# Reading a HigA minibinder, side chain by side chain

The starting design was an 88-residue minibinder that lay with its first two helices against a bacterial addiction module antidote protein of the HigA family. Every structure and binding effect described here was computed, not measured.

Target: MTDAPVTIGMRPPHPGVFIREEVLEPLDLSVAQAADALGVRRATLSDLVNGKAALSPEMALRIEKAFGMSMDTLLKMQAWFDACAMRDRSDQIAVKRFVPKASAQS

Starting binder: SYENLSKKEKFAILRRRALEVALGFALEAGLPDLWGEFYALLKSGVGTKEEEEKVLRKVLATKNPAEAAEVFREFIKEMRKKIAEMQQ

The binder's first helix ran from the target's acidic Asp28 and Glu22 toward Met69, Thr73 and Met77. Its second helix met target Phe18, Trp80 and the loop around Met10. Each mutant was compared with the parent sequence, meaning the best design up to that point.

## 1. Pro32→Ile

Binder Pro32, in the second helix, rested against target Trp80. For binding, Pro32→Ile was predicted to be detrimental. Isoleucine still reached Trp80, so the contacts did not explain the loss; proline's rigidity may have mattered.

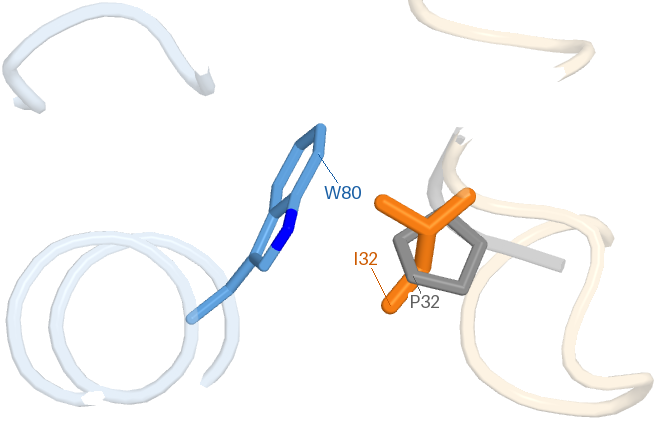
Pro32→Ile beside Trp80, with the old side chain gray, the new one orange and target residues blue. Dashes in these pictures mark polar contacts in a single prediction; only those that persist from model to model count as bonds in the text.

## 2. Tyr39→Phe

Binder Tyr39 touched target Pro13 and Phe18 and hydrogen-bonded to Glu22. Predicted binding for the phenylalanine mutant was weaker than for the parent sequence. The ring kept its nonpolar partners but lost Glu22, suggesting that the hydroxyl mattered. Binder Trp35 also lost contact with target Met77.

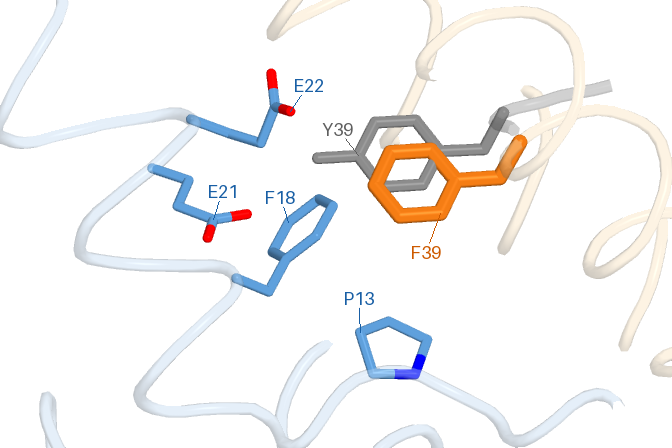
Tyr39→Phe with target Pro13, Phe18 and Glu22.

## 3. Gly36→Leu

Binder Gly36 only grazed target Gly9 and Trp80. Changing it to leucine tightened the modelled grip. Leu36 settled against target Met10, Arg11, Pro12 and Trp80, probably filling space that glycine left empty. The mutation was carried forward.

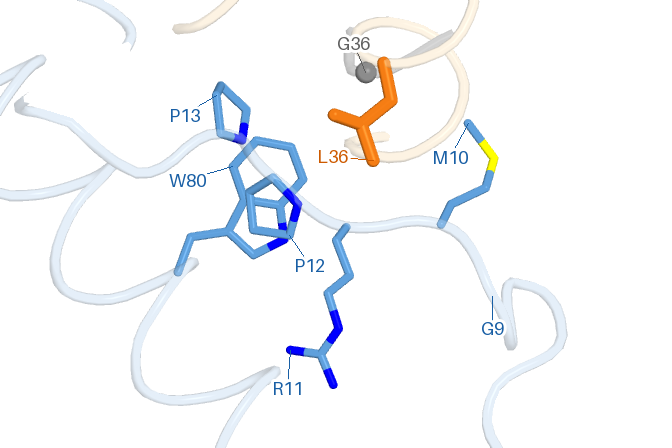
Gly36→Leu with target Gly9 through Pro13 and Trp80.

## 4. Leu19→Tyr

Binder Leu19, in the first helix, lay against target Glu22. Substituting tyrosine sharply reduced predicted affinity. The contact persisted, and binder Lys43 gained a salt bridge to Glu22, leaving the drop unexplained. Perhaps a flat ring fitted poorly here.

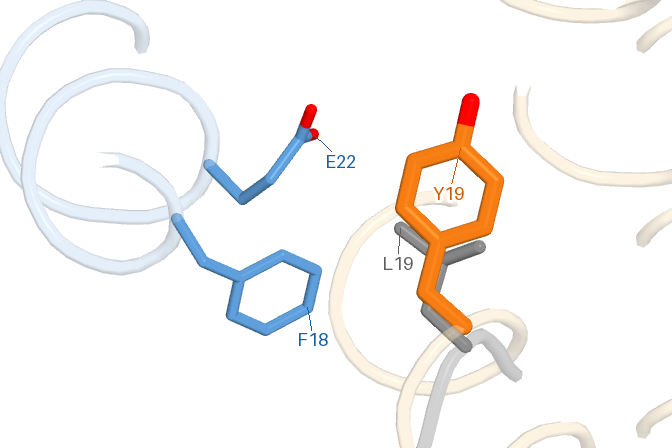
Leu19→Tyr with target Phe18 and Glu22.

## 5. Arg16→Met

Binder Arg16 touched target Val23, Gly68 and Met69, hydrogen-bonding to the Gly68 backbone. Arg16→Met was computed to benefit binding. Methionine gave up that bond and nestled against target Val23, Phe67 and Met69, a greasy patch that plausibly suited it. It joined the parent sequence.

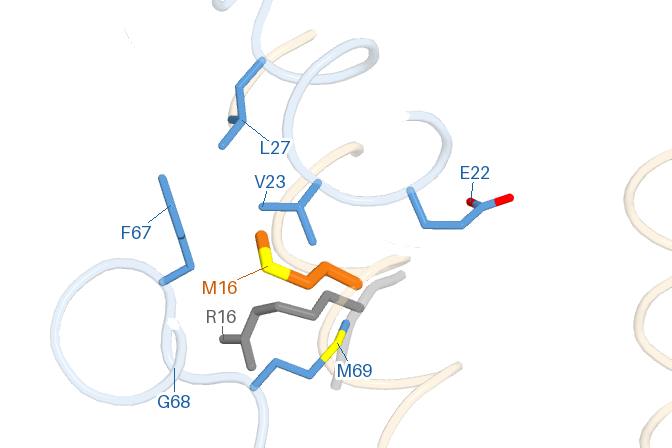
Arg16→Met with target Val23, Phe67, Gly68 and Met69.

## 6. Gly24→Tyr

Binder Gly24 just brushed target Thr73. With tyrosine there, predicted binding seemed level with the parent sequence. The ring hardly engaged Thr73 either, apparently adding bulk without useful contact. Glycine stayed.

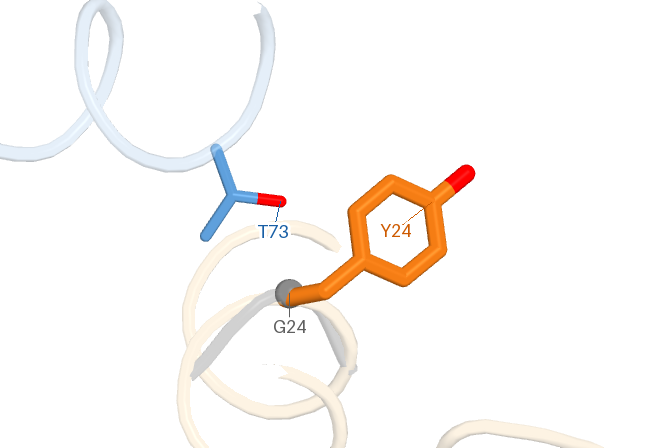
Gly24→Tyr near target Thr73.

## 7. Lys8→His

Binder Lys8 formed a salt bridge with target Asp28. Swapping in histidine left the modelled grip about as it was. The bridge vanished while binder Lys43 gained one to target Glu22, so the loss was probably minor or offset. Lysine was retained.

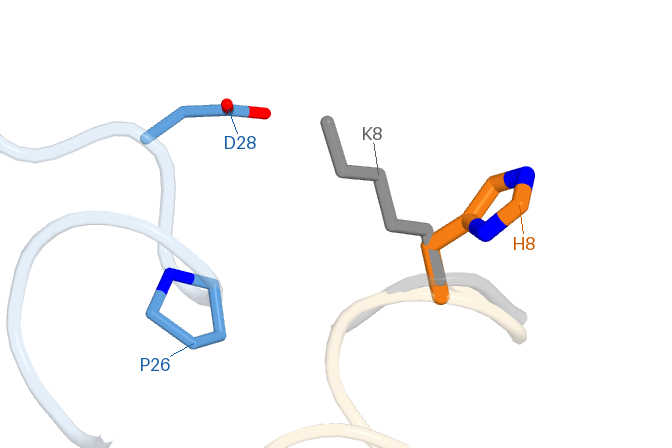
Lys8→His with target Pro26 and Asp28.

## 8. Glu20→Tyr

Binder Glu20 sat against target Met69, Ser70 and Thr73. The tyrosine substitution reduced predicted affinity. Tyr20 kept Met69 and hydrogen-bonded to the target's Gly68 backbone, but left Ser70 and Thr73, seemingly a poor trade.

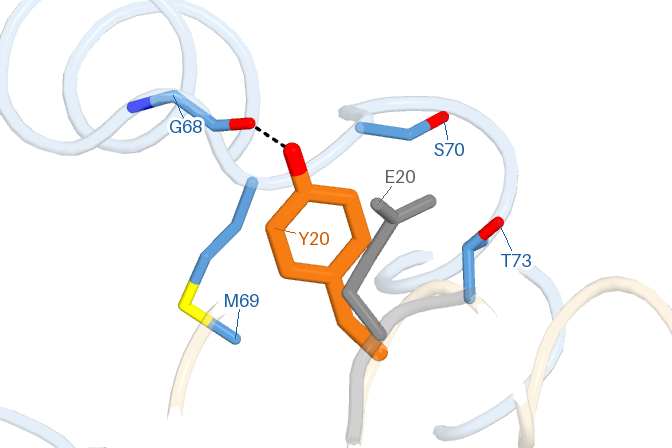
Glu20→Tyr with target Gly68, Met69, Ser70 and Thr73.

## 9. Gln87→Asn

Binder Gln87, in the fourth helix, had no lasting contact with the target. Gln87→Asn was predicted to be neutral for binding. Asparagine found no partner either, the likely reason, and was not adopted.

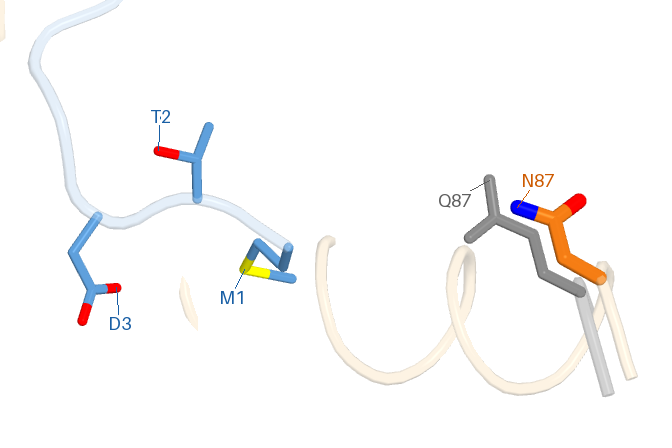
Gln87→Asn with target Met1, Thr2 and Asp3.

## 10. Ala12→Leu and Tyr39→Arg

Binder Ala12 touched target Pro26 and Leu27, while Tyr39 met target Phe18 and hydrogen-bonded to Glu22. Predicted binding for the double mutant fell far below that of the parent sequence.

Arg39 formed salt bridges with target Glu21 and Glu22, but Leu12 lost Leu27, and binder Lys8 parted from target Asp28. The new charge pairs apparently could not compensate, though neither mutation could be blamed alone.

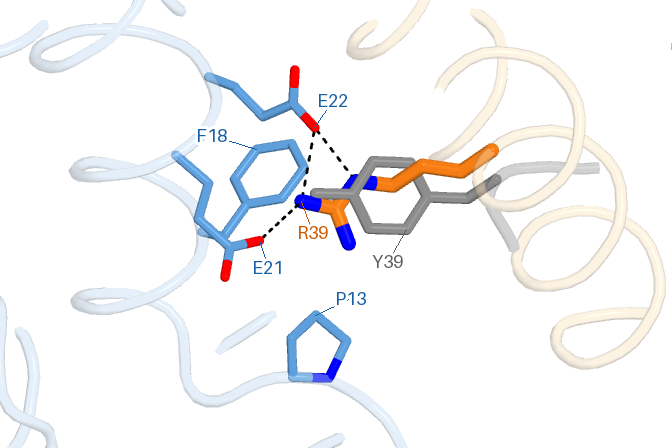
Tyr39→Arg with target Phe18, Glu21 and Glu22.

## 11. Glu20→Met and Leu56→Phe

Binder Glu20 contacted target Met69, Ser70 and Thr73; Leu56, in the third helix, had no regular target partner. Changing them to methionine and phenylalanine tightened the computed grip, and both were carried forward.

Met20 reached target Phe18, Met69, Thr73 and Leu74, while Phe56 stayed off the interface. Binder Glu9 picked up target Leu27, and binder Met16 lost target Val23. A flexible, nonpolar chain may have suited this largely hydrophobic patch better than glutamate or rigid tyrosine, but neither mutation was tested separately.

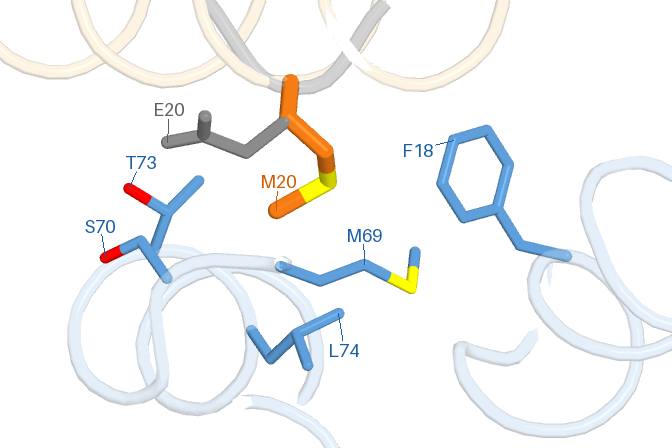
Glu20→Met with target Phe18, Met69, Thr73 and Leu74.

## 12. Lys43→Gln

Binder Lys43 made salt bridges with target Glu21 and Glu22. The glutamine substitution was neutral for predicted affinity and was not kept. Gln43 scarcely reached either glutamate, suggesting that the bridges added little, as is common where water competes for charges.

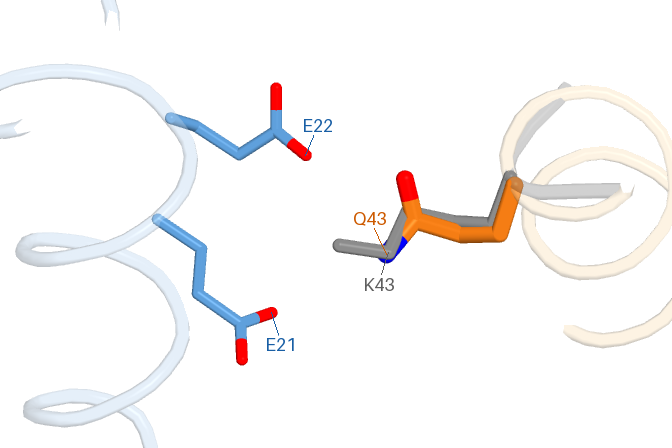
Lys43→Gln with target Glu21 and Glu22.

## 13. Leu23→His

Binder Leu23 pressed against target Thr73 and Met77. Leu23→His was predicted to be highly detrimental to binding. Histidine kept those neighbors and added target Trp80, and the binder's second helix gained contacts too. The likely cost was burying a polar ring where leucine had fitted.

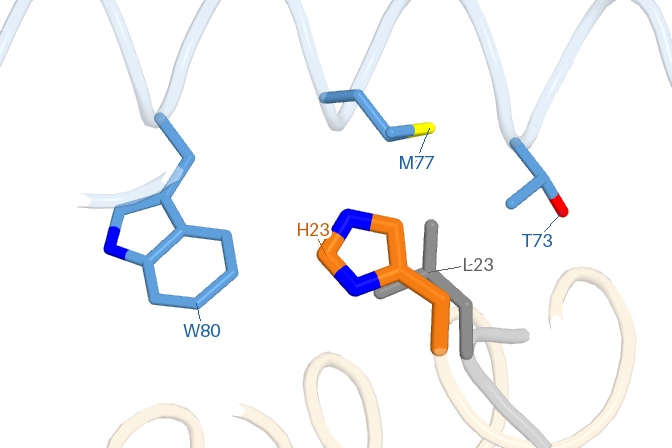
Leu23→His with target Thr73, Met77 and Trp80.

## 14. Leu23→Tyr and Leu36→Ser

Binder Leu23 touched target Thr73 and Met77, and Leu36 touched target Met10, Arg11 and Trp80. Computed binding for this mutant was far weaker than for the parent sequence.

Tyr23 kept the same partners. Ser36 hydrogen-bonded to the Met10 backbone but lost Arg11 and Trp80. A ring at 23 and a small residue at 36 had each fared poorly before, so both may have contributed.

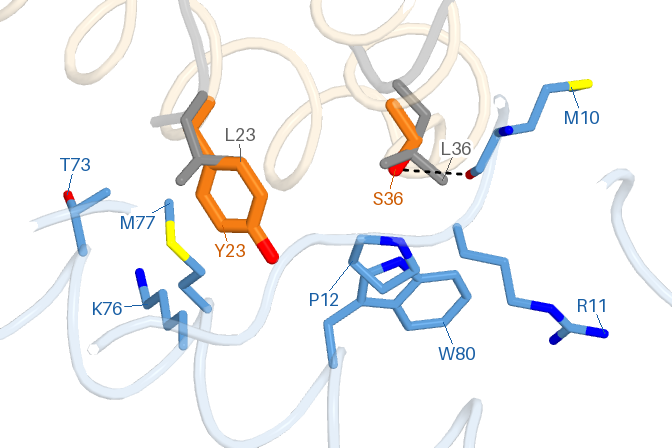
Leu23→Tyr and Leu36→Ser with target Met10, Arg11, Thr73, Met77 and Trp80.

## 15. Met16→Arg

Binder Met16 by now rested only on target Met69. Restoring arginine left the modelled grip essentially unchanged. Arg16 touched target Phe67 and Met69 and hydrogen-bonded to the Phe67 backbone. Methionine stayed, although its earlier advantage seemed to depend on context, perhaps fading once Met20 sat nearby.

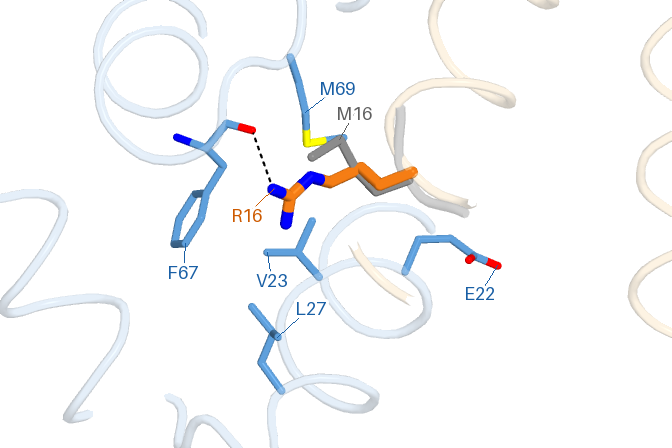
Met16→Arg with target Val23, Phe67 and Met69.

## 16. Arg15→Lys

Binder Arg15 formed a salt bridge with target Glu22. Substituting lysine had little effect on expected affinity. The bridge survived, suggesting that either positive side chain would serve. Arginine remained.

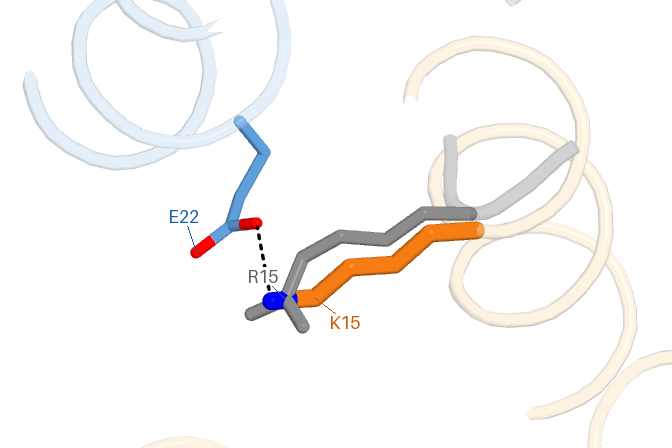
Arg15→Lys beside target Glu22.

## 17. Leu19→Trp

Binder Leu19 lay against target Phe18 and Glu22. Leu19→Trp was computed to be detrimental to binding. Tryptophan kept both and hydrogen-bonded to Glu22, while binder Tyr39 lost its own bond to that residue. Aromatic shape may have been the trouble; size alone would not explain why the smaller tyrosine had cost more.

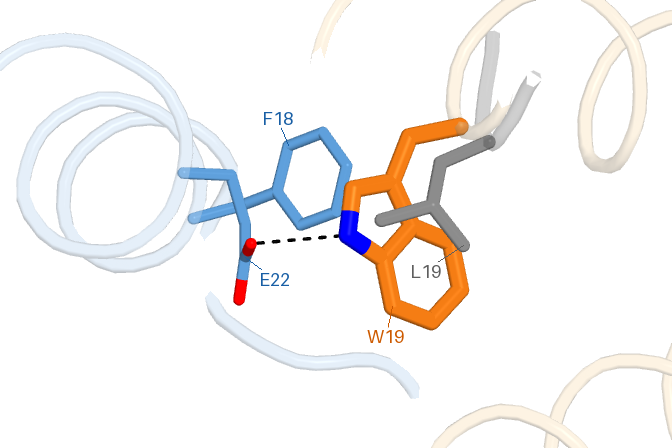
Leu19→Trp with target Phe18 and Glu22.

## 18. Lys8→Met

Binder Lys8 still paired with target Asp28. Predicted binding for the methionine mutant was about level with the parent sequence, which was kept. Like histidine, methionine made no persistent target contact, so this salt bridge appeared dispensable.

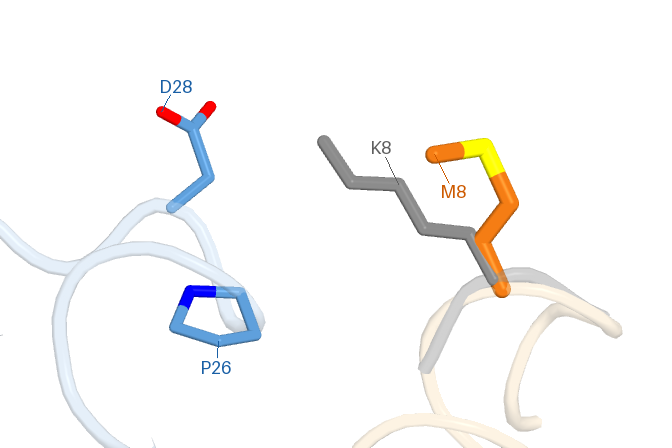
Lys8→Met with target Pro26 and Asp28.

## What this target wants from a binder

The best design was mutant 11, carrying Arg16→Met, Glu20→Met, Gly36→Leu and Leu56→Phe. It was predicted to bind far better than the start.

Final binder: SYENLSKKEKFAILRMRALMVALGFALEAGLPDLWLEFYALLKSGVGTKEEEEKVFRKVLATKNPAEAAEVFREFIKEMRKKIAEMQQ

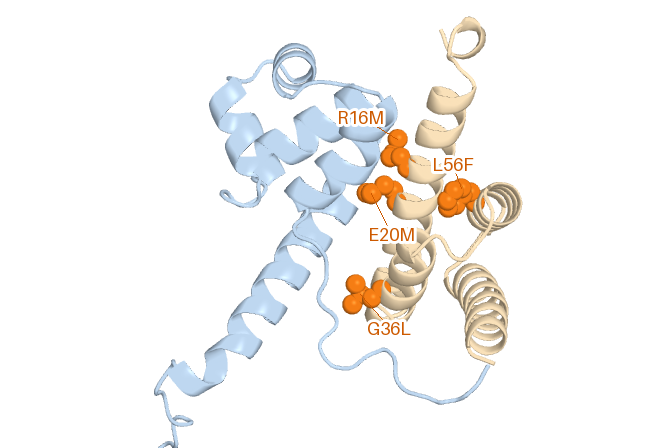
The final complex, with the target pale blue, the binder pale orange and side chains that differ from the start as orange spheres.

The predictions favored a closely fitted, nonpolar center: binder Leu19 against target Phe18 and Glu22, Leu23 against target Thr73 and Met77, and Leu36 between the target's Met10 loop and Trp80. They also preferred binder Pro32 beside target Trp80, and Tyr39 with its hydroxyl bonded to target Glu22. Binder Trp35 touched target Phe18, Met77 and Trp80 but was never varied.

Near target Met69, the predictions leaned toward methionine at binder positions 16 and 20, with caveats: arginine later did as well at 16, and Met20 was only tested alongside Phe56. The salt bridges from binder positions 8 and 43 seemed individually expendable, and position 15 accepted either arginine or lysine.

The choices to avoid in the binder, by these predictions, were rings at 19 or 23, tyrosine at 20, isoleucine at 32, a very small residue at 36 and removal of the hydroxyl at 39.